Mutations in a minibinder designed against a DUF2147 domain-containing protein

The target was a DUF2147 domain-containing protein from Bacteroidota.

Target sequence: MKKSILLAIALLLGGNLMAQNADGILGVWWNEEKDGKVEVYKVGNEYRGRVVYVKNNTNPDGTSPKKDNENPDAKLRSRVIQGTTILNGLKYDAEDKEWAGGTIYDTKSGNTYDCYAYLQKDGTLYFKGYLLGMRFIGRSTTWTRAN

Starting binder sequence: MDELLRKFDLLIEHIEKYPESVNLVEDSYRQMDEHSLEVFSEKYSGEELENLLKQAREKIKRIREIYDEYLARKAQQ

A model of the two together, with the target as the first chain:
Amino acid sequence: MKKSILLAIALLLGGNLMAQNADGILGVWWNEEKDGKVEVYKVGNEYRGRVVYVKNNTNPDGTSPKKDNENPDAKLRSRVIQGTTILNGLKYDAEDKEWAGGTIYDTKSGNTYDCYAYLQKDGTLYFKGYLLGMRFIGRSTTWTRAN
Amino acid sequence: MDELLRKFDLLIEHIEKYPESVNLVEDSYRQMDEHSLEVFSEKYSGEELENLLKQAREKIKRIREIYDEYLARKAQQ
């Protein structure tokens, strides 16, 4: 009883901590500029993110809602930014304690980058978009939980 | 051509075509040198290693020149 119960309790606590770590990216986040919110959700083993709020929701011509005007694919330029999935393919790496292997689409530039992310000690979410498989060639941004 | 040297050439092409993207390399030059040493030393040594590192440094120098030209143009706007 004693040894088996303690092991079972330790496994349950350890498993819960690992699941909690892997799912720590879930929820709604303010971008660094505080002009948009992204909801991170899980599909199978992947984490994805869709835009759920756009502060300045107008096109350059003054019309609303704001469209994906900078997209390099002309067929996608008519889509509404709010509701668009901009994070794709992120998978949790428990050894490195990060979500990696995905892409982030920047609606302001129309560029898509490889990306990885991790939670910082203060509860903020660090993202880095990078090029050509070289993580050190890229730009970082920090998202804050919006609840 | 070695895969890393090709990637640096592609990076040069990218930042020449999309000038604003040069900001991605702002603080990466030491890391580019360190990465080159790490990658090349896994397969090469001696004079071969030194030759590949010299080629990488020349491409990194070109990337730095493009960045410096970008900063100069932005300062004039």

All structures and binding effects described here were inferred by computation, not observed in experiments.

Trial 1 changed H to F at position 14, in binder helix 1: a worse predicted binder. The reference, meaning the best design so far, remained the starting sequence. Neither design could be placed reliably on the target, so no contacts explained the result.

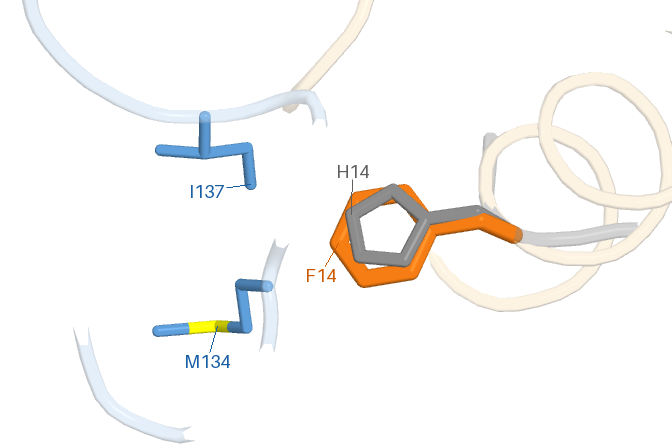
H to F at position 14, old binder overlaid on the new pose, with the old side chain gray, the new one orange and target M134 and I137 blue. In every panel, a dashed line is a polar contact in that particular model; the discussion ignores those that don't recur across predictions.

In trial 2, K to L at position 7 with L to A at position 10 made for a worse predicted binder. The pose stayed uncertain, and the effects of these two helix 1 mutations could not be separated.

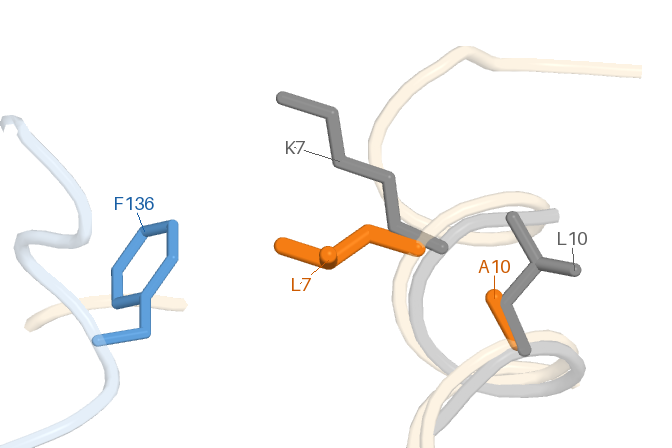
Overlay of K to L at position 7 and L to A at position 10, with target F136.

Trial 3 combined K to I at position 7 with L to T at position 24, in the loop between helices 1 and 2; predicted binding was diminished. Again, no dependable pose showed which mutation was responsible.

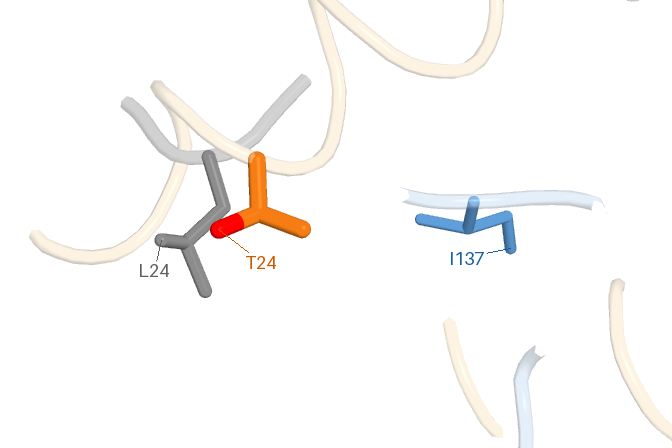
Overlay of L to T at position 24, with target I137.

The outcome of trial 4, L to D at position 24 alone, was a predicted loss of binding. A short acid had replaced a hydrophobic side chain, but its contacts were unresolved.

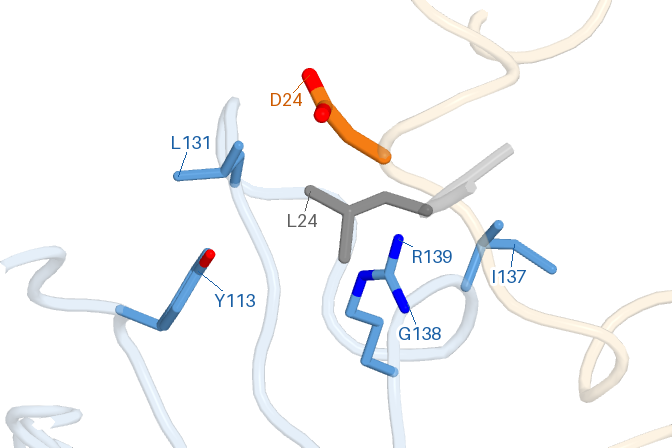
L to D at position 24, with target Y113, L131, I137, G138 and R139.

In trial 5, L to Q at position 24 was predicted to reduce affinity relative to the reference. No reliable pose emerged. Since a neutral amide also fared worse than leucine, lost hydrophobicity seemed a likelier cause than charge alone.

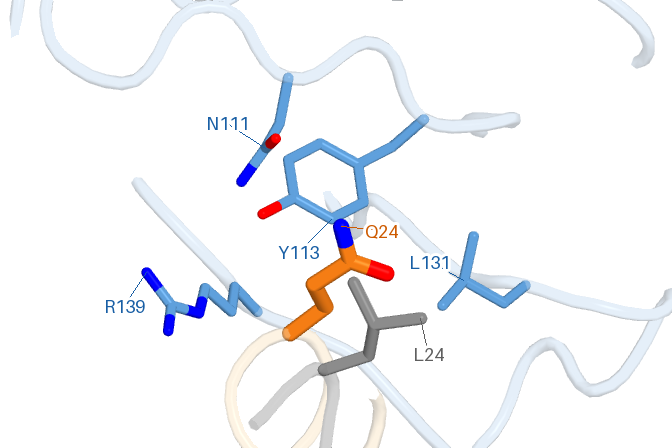
Overlay of L to Q at position 24, with target N111, Y113, L131 and R139.

Trial 6 changed F to W at position 8, in helix 1: a better predicted binder. The design now adopted a defined pose, with W8 against target M134 and I137. The larger indole ring probably covered these nonpolar loop residues well enough to anchor the helix. This variant became the reference.

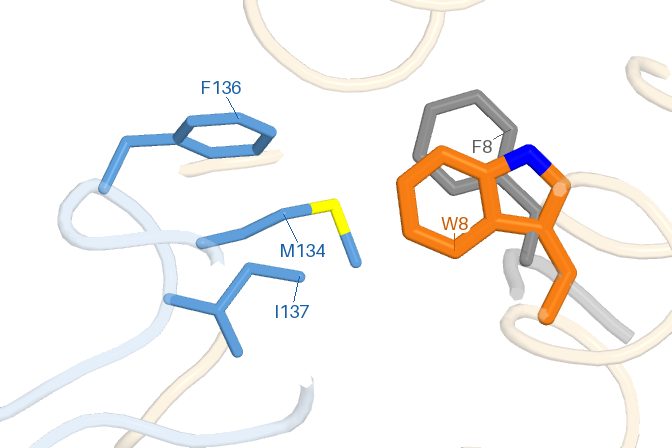
F to W at position 8, with target M134, F136 and I137.

In trial 7, S to M at position 28, in helix 2, left predicted binding essentially unchanged. Serine had hydrogen-bonded to the backbone of target F136, whereas methionine found no lasting partner. As the pose shifted, binder H14 met target L132 and binder V25 met I137 and G138, while binder L11 left I137 and binder L24 left G138 and R139. These changes may have offset one another, and the mutation was not kept.

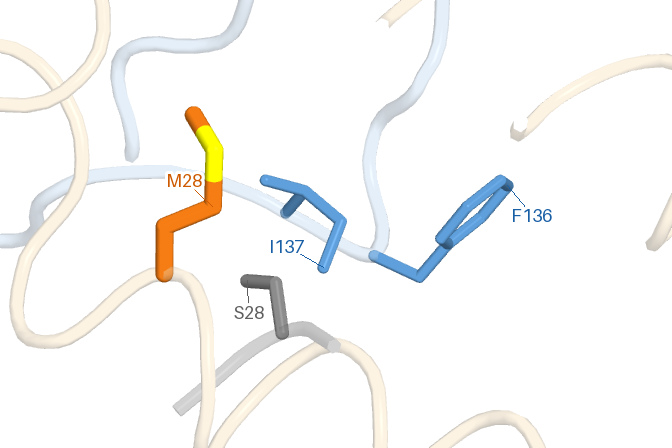
S to M at position 28, with target F136 and I137.

Trial 8 introduced L to F at position 11, in helix 1; predicted binding was diminished. Leucine had rested against target L132 and I137, and with phenylalanine the pose became uncertain. A rigid, bulkier ring probably fitted poorly against those two aliphatic side chains.

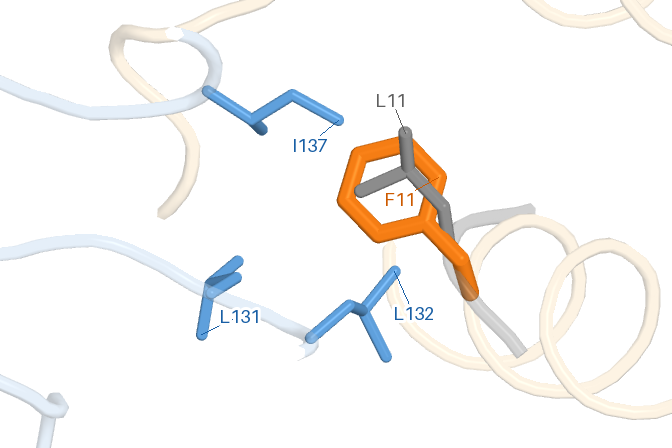
L to F at position 11, laid onto the reference pose, with target L131, L132 and I137.

The outcome of trial 9, L to E at position 24, was a large predicted loss of binding. Leucine had contacted target Y113, L131, G138 and R139, and its backbone had hydrogen-bonded to that of G138. Glutamate gave no settled pose, despite the nearby arginine. Together with the earlier polar replacements, this suggested that the position needed nonpolar bulk.

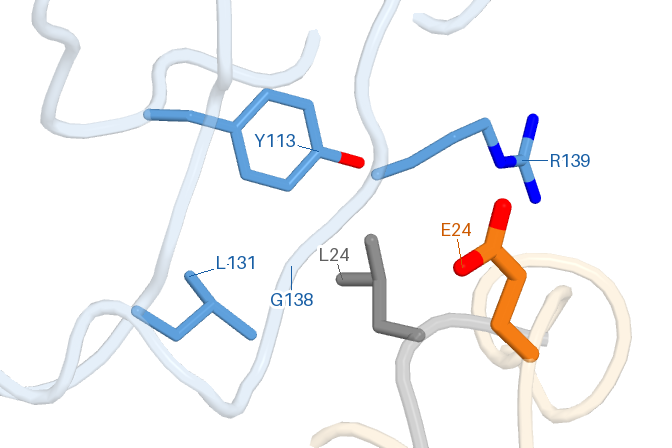
L to E at position 24, laid onto the reference pose, with target Y113, L131, G138 and R139.

In trial 10, H to F at position 14 with H to V at position 35 was predicted to reduce affinity sharply. In the reference, H14 lay against target L131, and H35, in helix 2, against M134 and F136. The variant could not be placed reliably. Added hydrophobicity was apparently not enough even beside nonpolar partners, although neither mutation could be blamed alone.

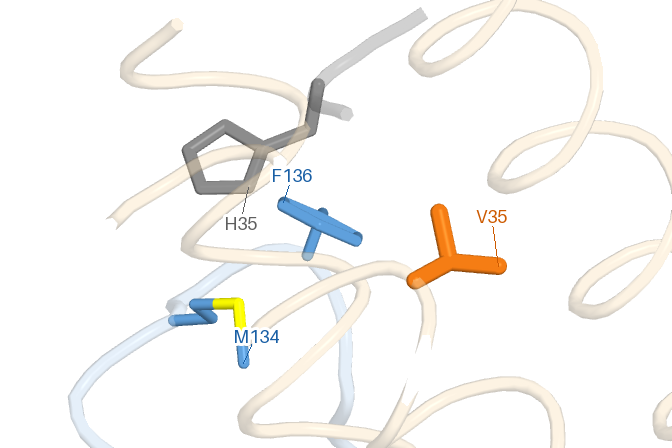
H to V at position 35, laid onto the reference pose, with target M134 and F136.

Trial 11 paired W to R at position 8 with H to W at position 14: a much worse predicted binder. W8 had contacted target M134 and I137, and H14 had contacted L131, but no defined pose survived. Arginine may have brought charge to a nonpolar patch, and tryptophan may have crowded position 14; the trial did not distinguish these possibilities.

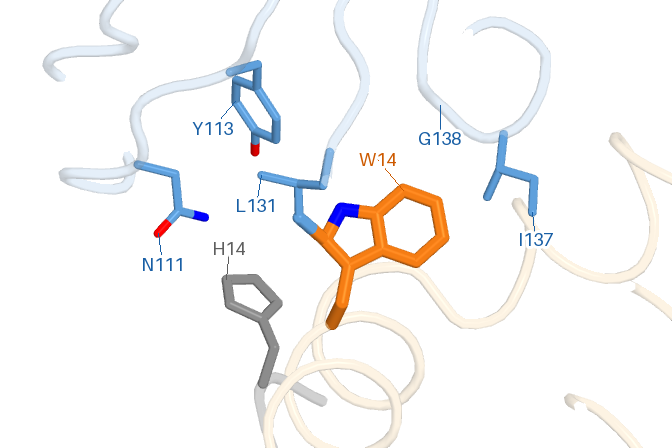
H to W at position 14, with target N111, Y113, L131, I137 and G138.

In trial 12, N to D at position 23, in the binder loop, made for a much better predicted binder. Asparagine had only grazed target R139, whereas aspartate formed a salt bridge with it. Binder M32 also gained contact with target I137. The benefit plausibly came from adding a complementary charge with almost no change in size. This design became the reference.

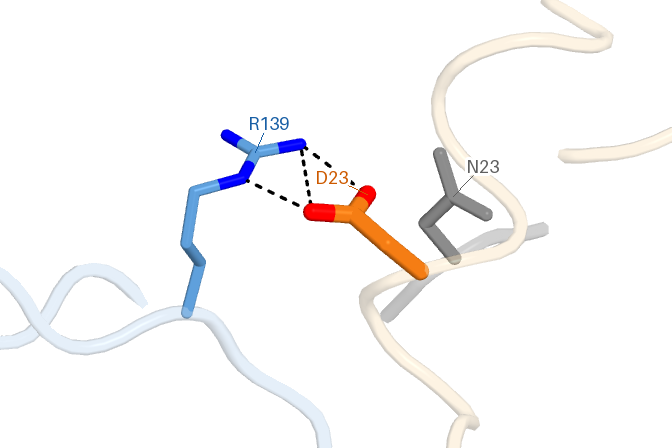
N to D at position 23, with target R139.

Trial 13 introduced M to I at position 32, in helix 2; predicted binding was greatly diminished. Methionine had leaned on target I137, while isoleucine only brushed F136. Binder H35 gained contact with target M134, but binder K7 lost its hydrogen bond to the backbone of target L132. The shorter, β-branched side chain probably lacked the reach and flexibility of methionine.

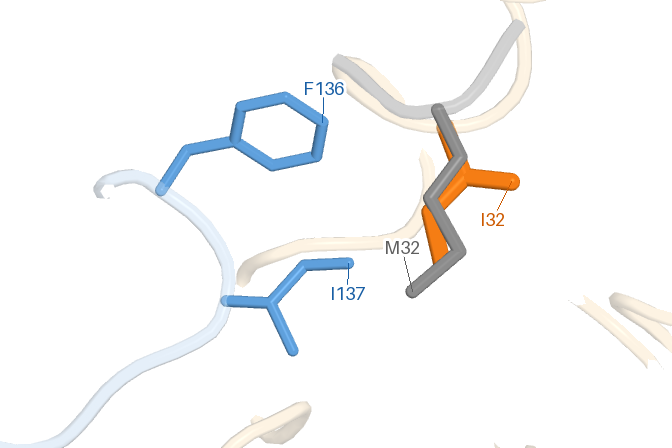
M to I at position 32, with target F136 and I137.

The outcome of trial 14, E to K at position 38, was no real change in predicted binding. Neither residue made a persistent target contact from this part of helix 2, which probably explained why the charge reversal was tolerated. The reference was retained.

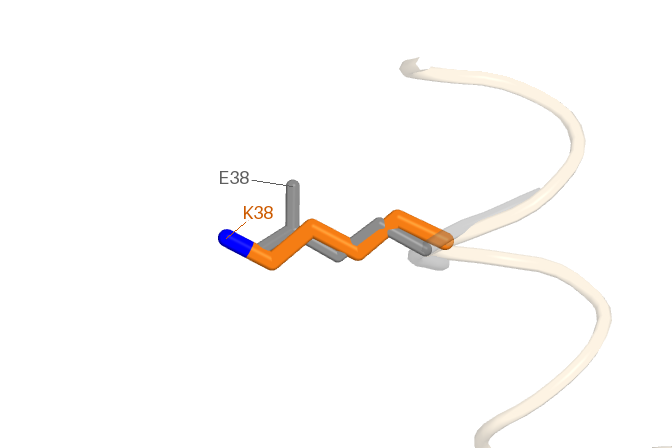
E to K at position 38, with no target residue near enough to be drawn.

In trial 15, Q to F at position 31, in helix 2, was predicted to reduce affinity greatly. Glutamine had lain against target F136, and its replacement left the pose undetermined. Although two aromatic rings can pack favorably, this site may have had room only for a slimmer, more flexible side chain.

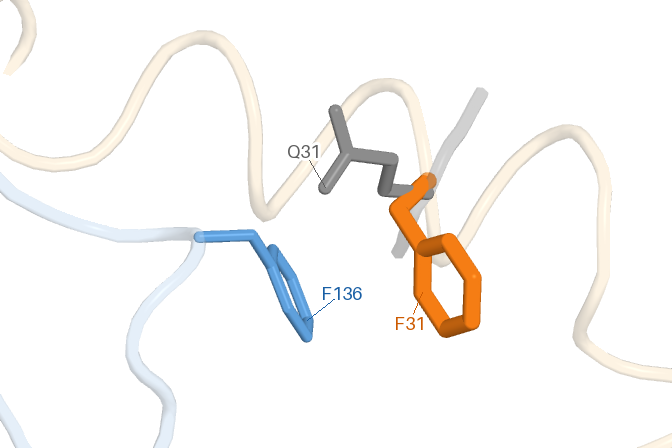
Q to F at position 31, laid onto the reference pose, with target F136.

Trial 16 combined S to A at position 21, in the loop, with S to D at position 28: a better predicted binder. A21 settled against target Y113, which serine had scarcely reached, while D28 lost the hydrogen bond to the target F136 backbone and only skimmed that residue. Binder H14 gained packing and a hydrogen bond with Y113, and binder Y18 met target S109. Meanwhile, binder W8 left F136, binder L24 left Y113, and binder D23 lost its salt bridge to R139. The new contacts around Y113 appeared to outweigh these losses, though neither mutation was tested alone. Both were carried into the new reference.

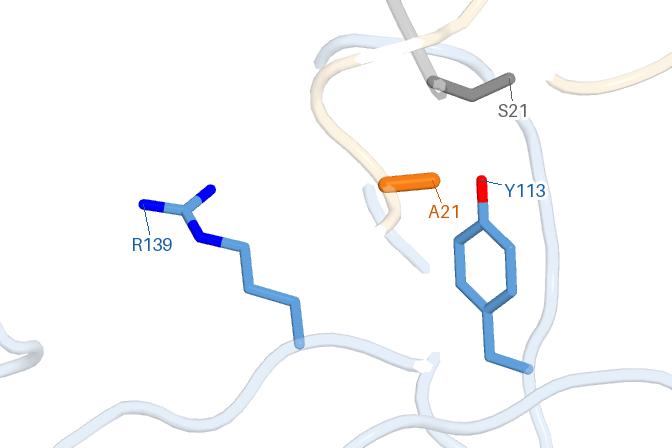
S to A at position 21, with target Y113 and R139.

In trial 17, E to D at position 20, in the loop, made for about the same predicted binding. Glutamate had made marginal contact with target R139, and aspartate formed a hydrogen bond to it through the backbone. Binder D23 gained a hydrogen bond to the backbone of target S140, but binder L11 lost contact with target L132. The polar gains may have balanced the lost packing, and the reference stood.

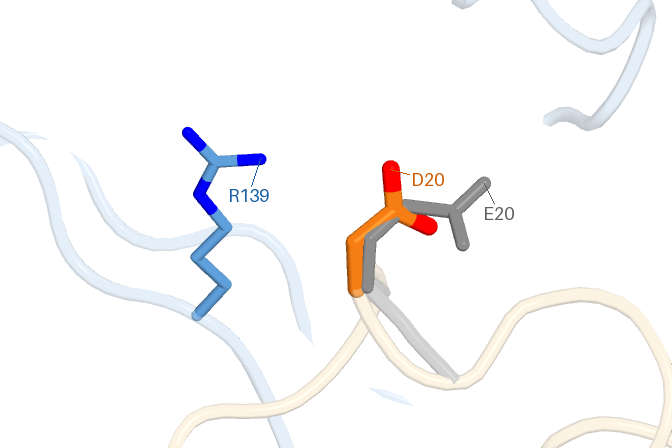
E to D at position 20, with target R139.

Trial 18 introduced L to I at position 10, in helix 1; predicted binding was greatly diminished. Leucine had sat against target L132, whereas isoleucine hardly reached it and the binder took a different pose. The two residues are isomers, so side-chain shape probably mattered more than hydrophobicity.

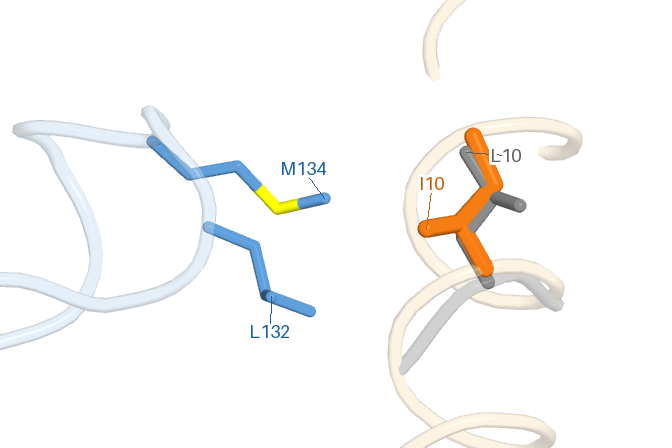
Overlay of L to I at position 10, with target L132 and M134.

The best design was that of trial 16, carrying F to W at position 8, S to A at position 21, N to D at position 23 and S to D at position 28. It had a confidently modelled interface and was predicted to bind far better than the starting design.

Final binder sequence: MDELLRKWDLLIEHIEKYPEAVDLVEDDYRQMDEHSLEVFSEKYSGEELENLLKQAREKIKRIREIYDEYLARKAQQ

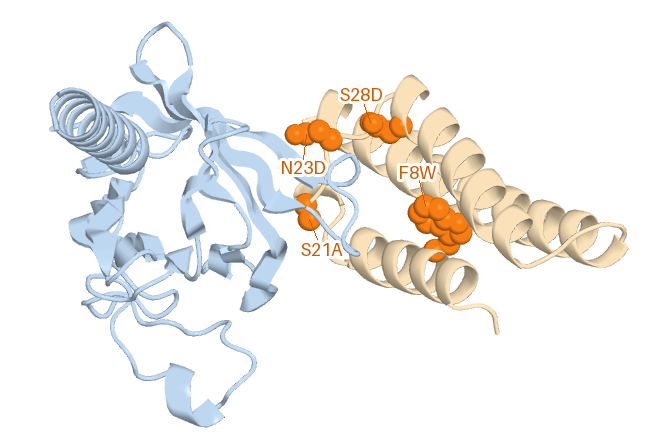
The final complex, with the target pale blue, the binder pale orange and side chains that differ from the start as orange spheres.

Overall, the predictions favored closely fitted packing around the target's hydrophobic loop residues L131, L132, M134, F136 and I137. Binder helix 1 supplied a large aromatic at position 8 for M134 and I137, leucines at 10 and 11 for L132, and the long K7 side chain beside L132 and M134. Helix 2 supplied a slender glutamine at 31 for F136, a flexible methionine at 32 for F136 and I137, and histidine at 35 for M134.

Along the target's strands, the favored design had histidine at 14, able both to pack and to hydrogen-bond with Y113, and a small nonpolar residue at 21, with binder Y18 against target S109 and N111. Aspartate was preferred at 23, although in the final model it held through packing with target R139 and a backbone hydrogen bond with G138 rather than a salt bridge. The predictions disfavored phenylalanine at 11 or 31, isoleucine at 10 or 32, and every design with a larger aromatic at 14. They also disfavored polar or acidic replacements for leucine at 24, even though that residue was not among the final contacts.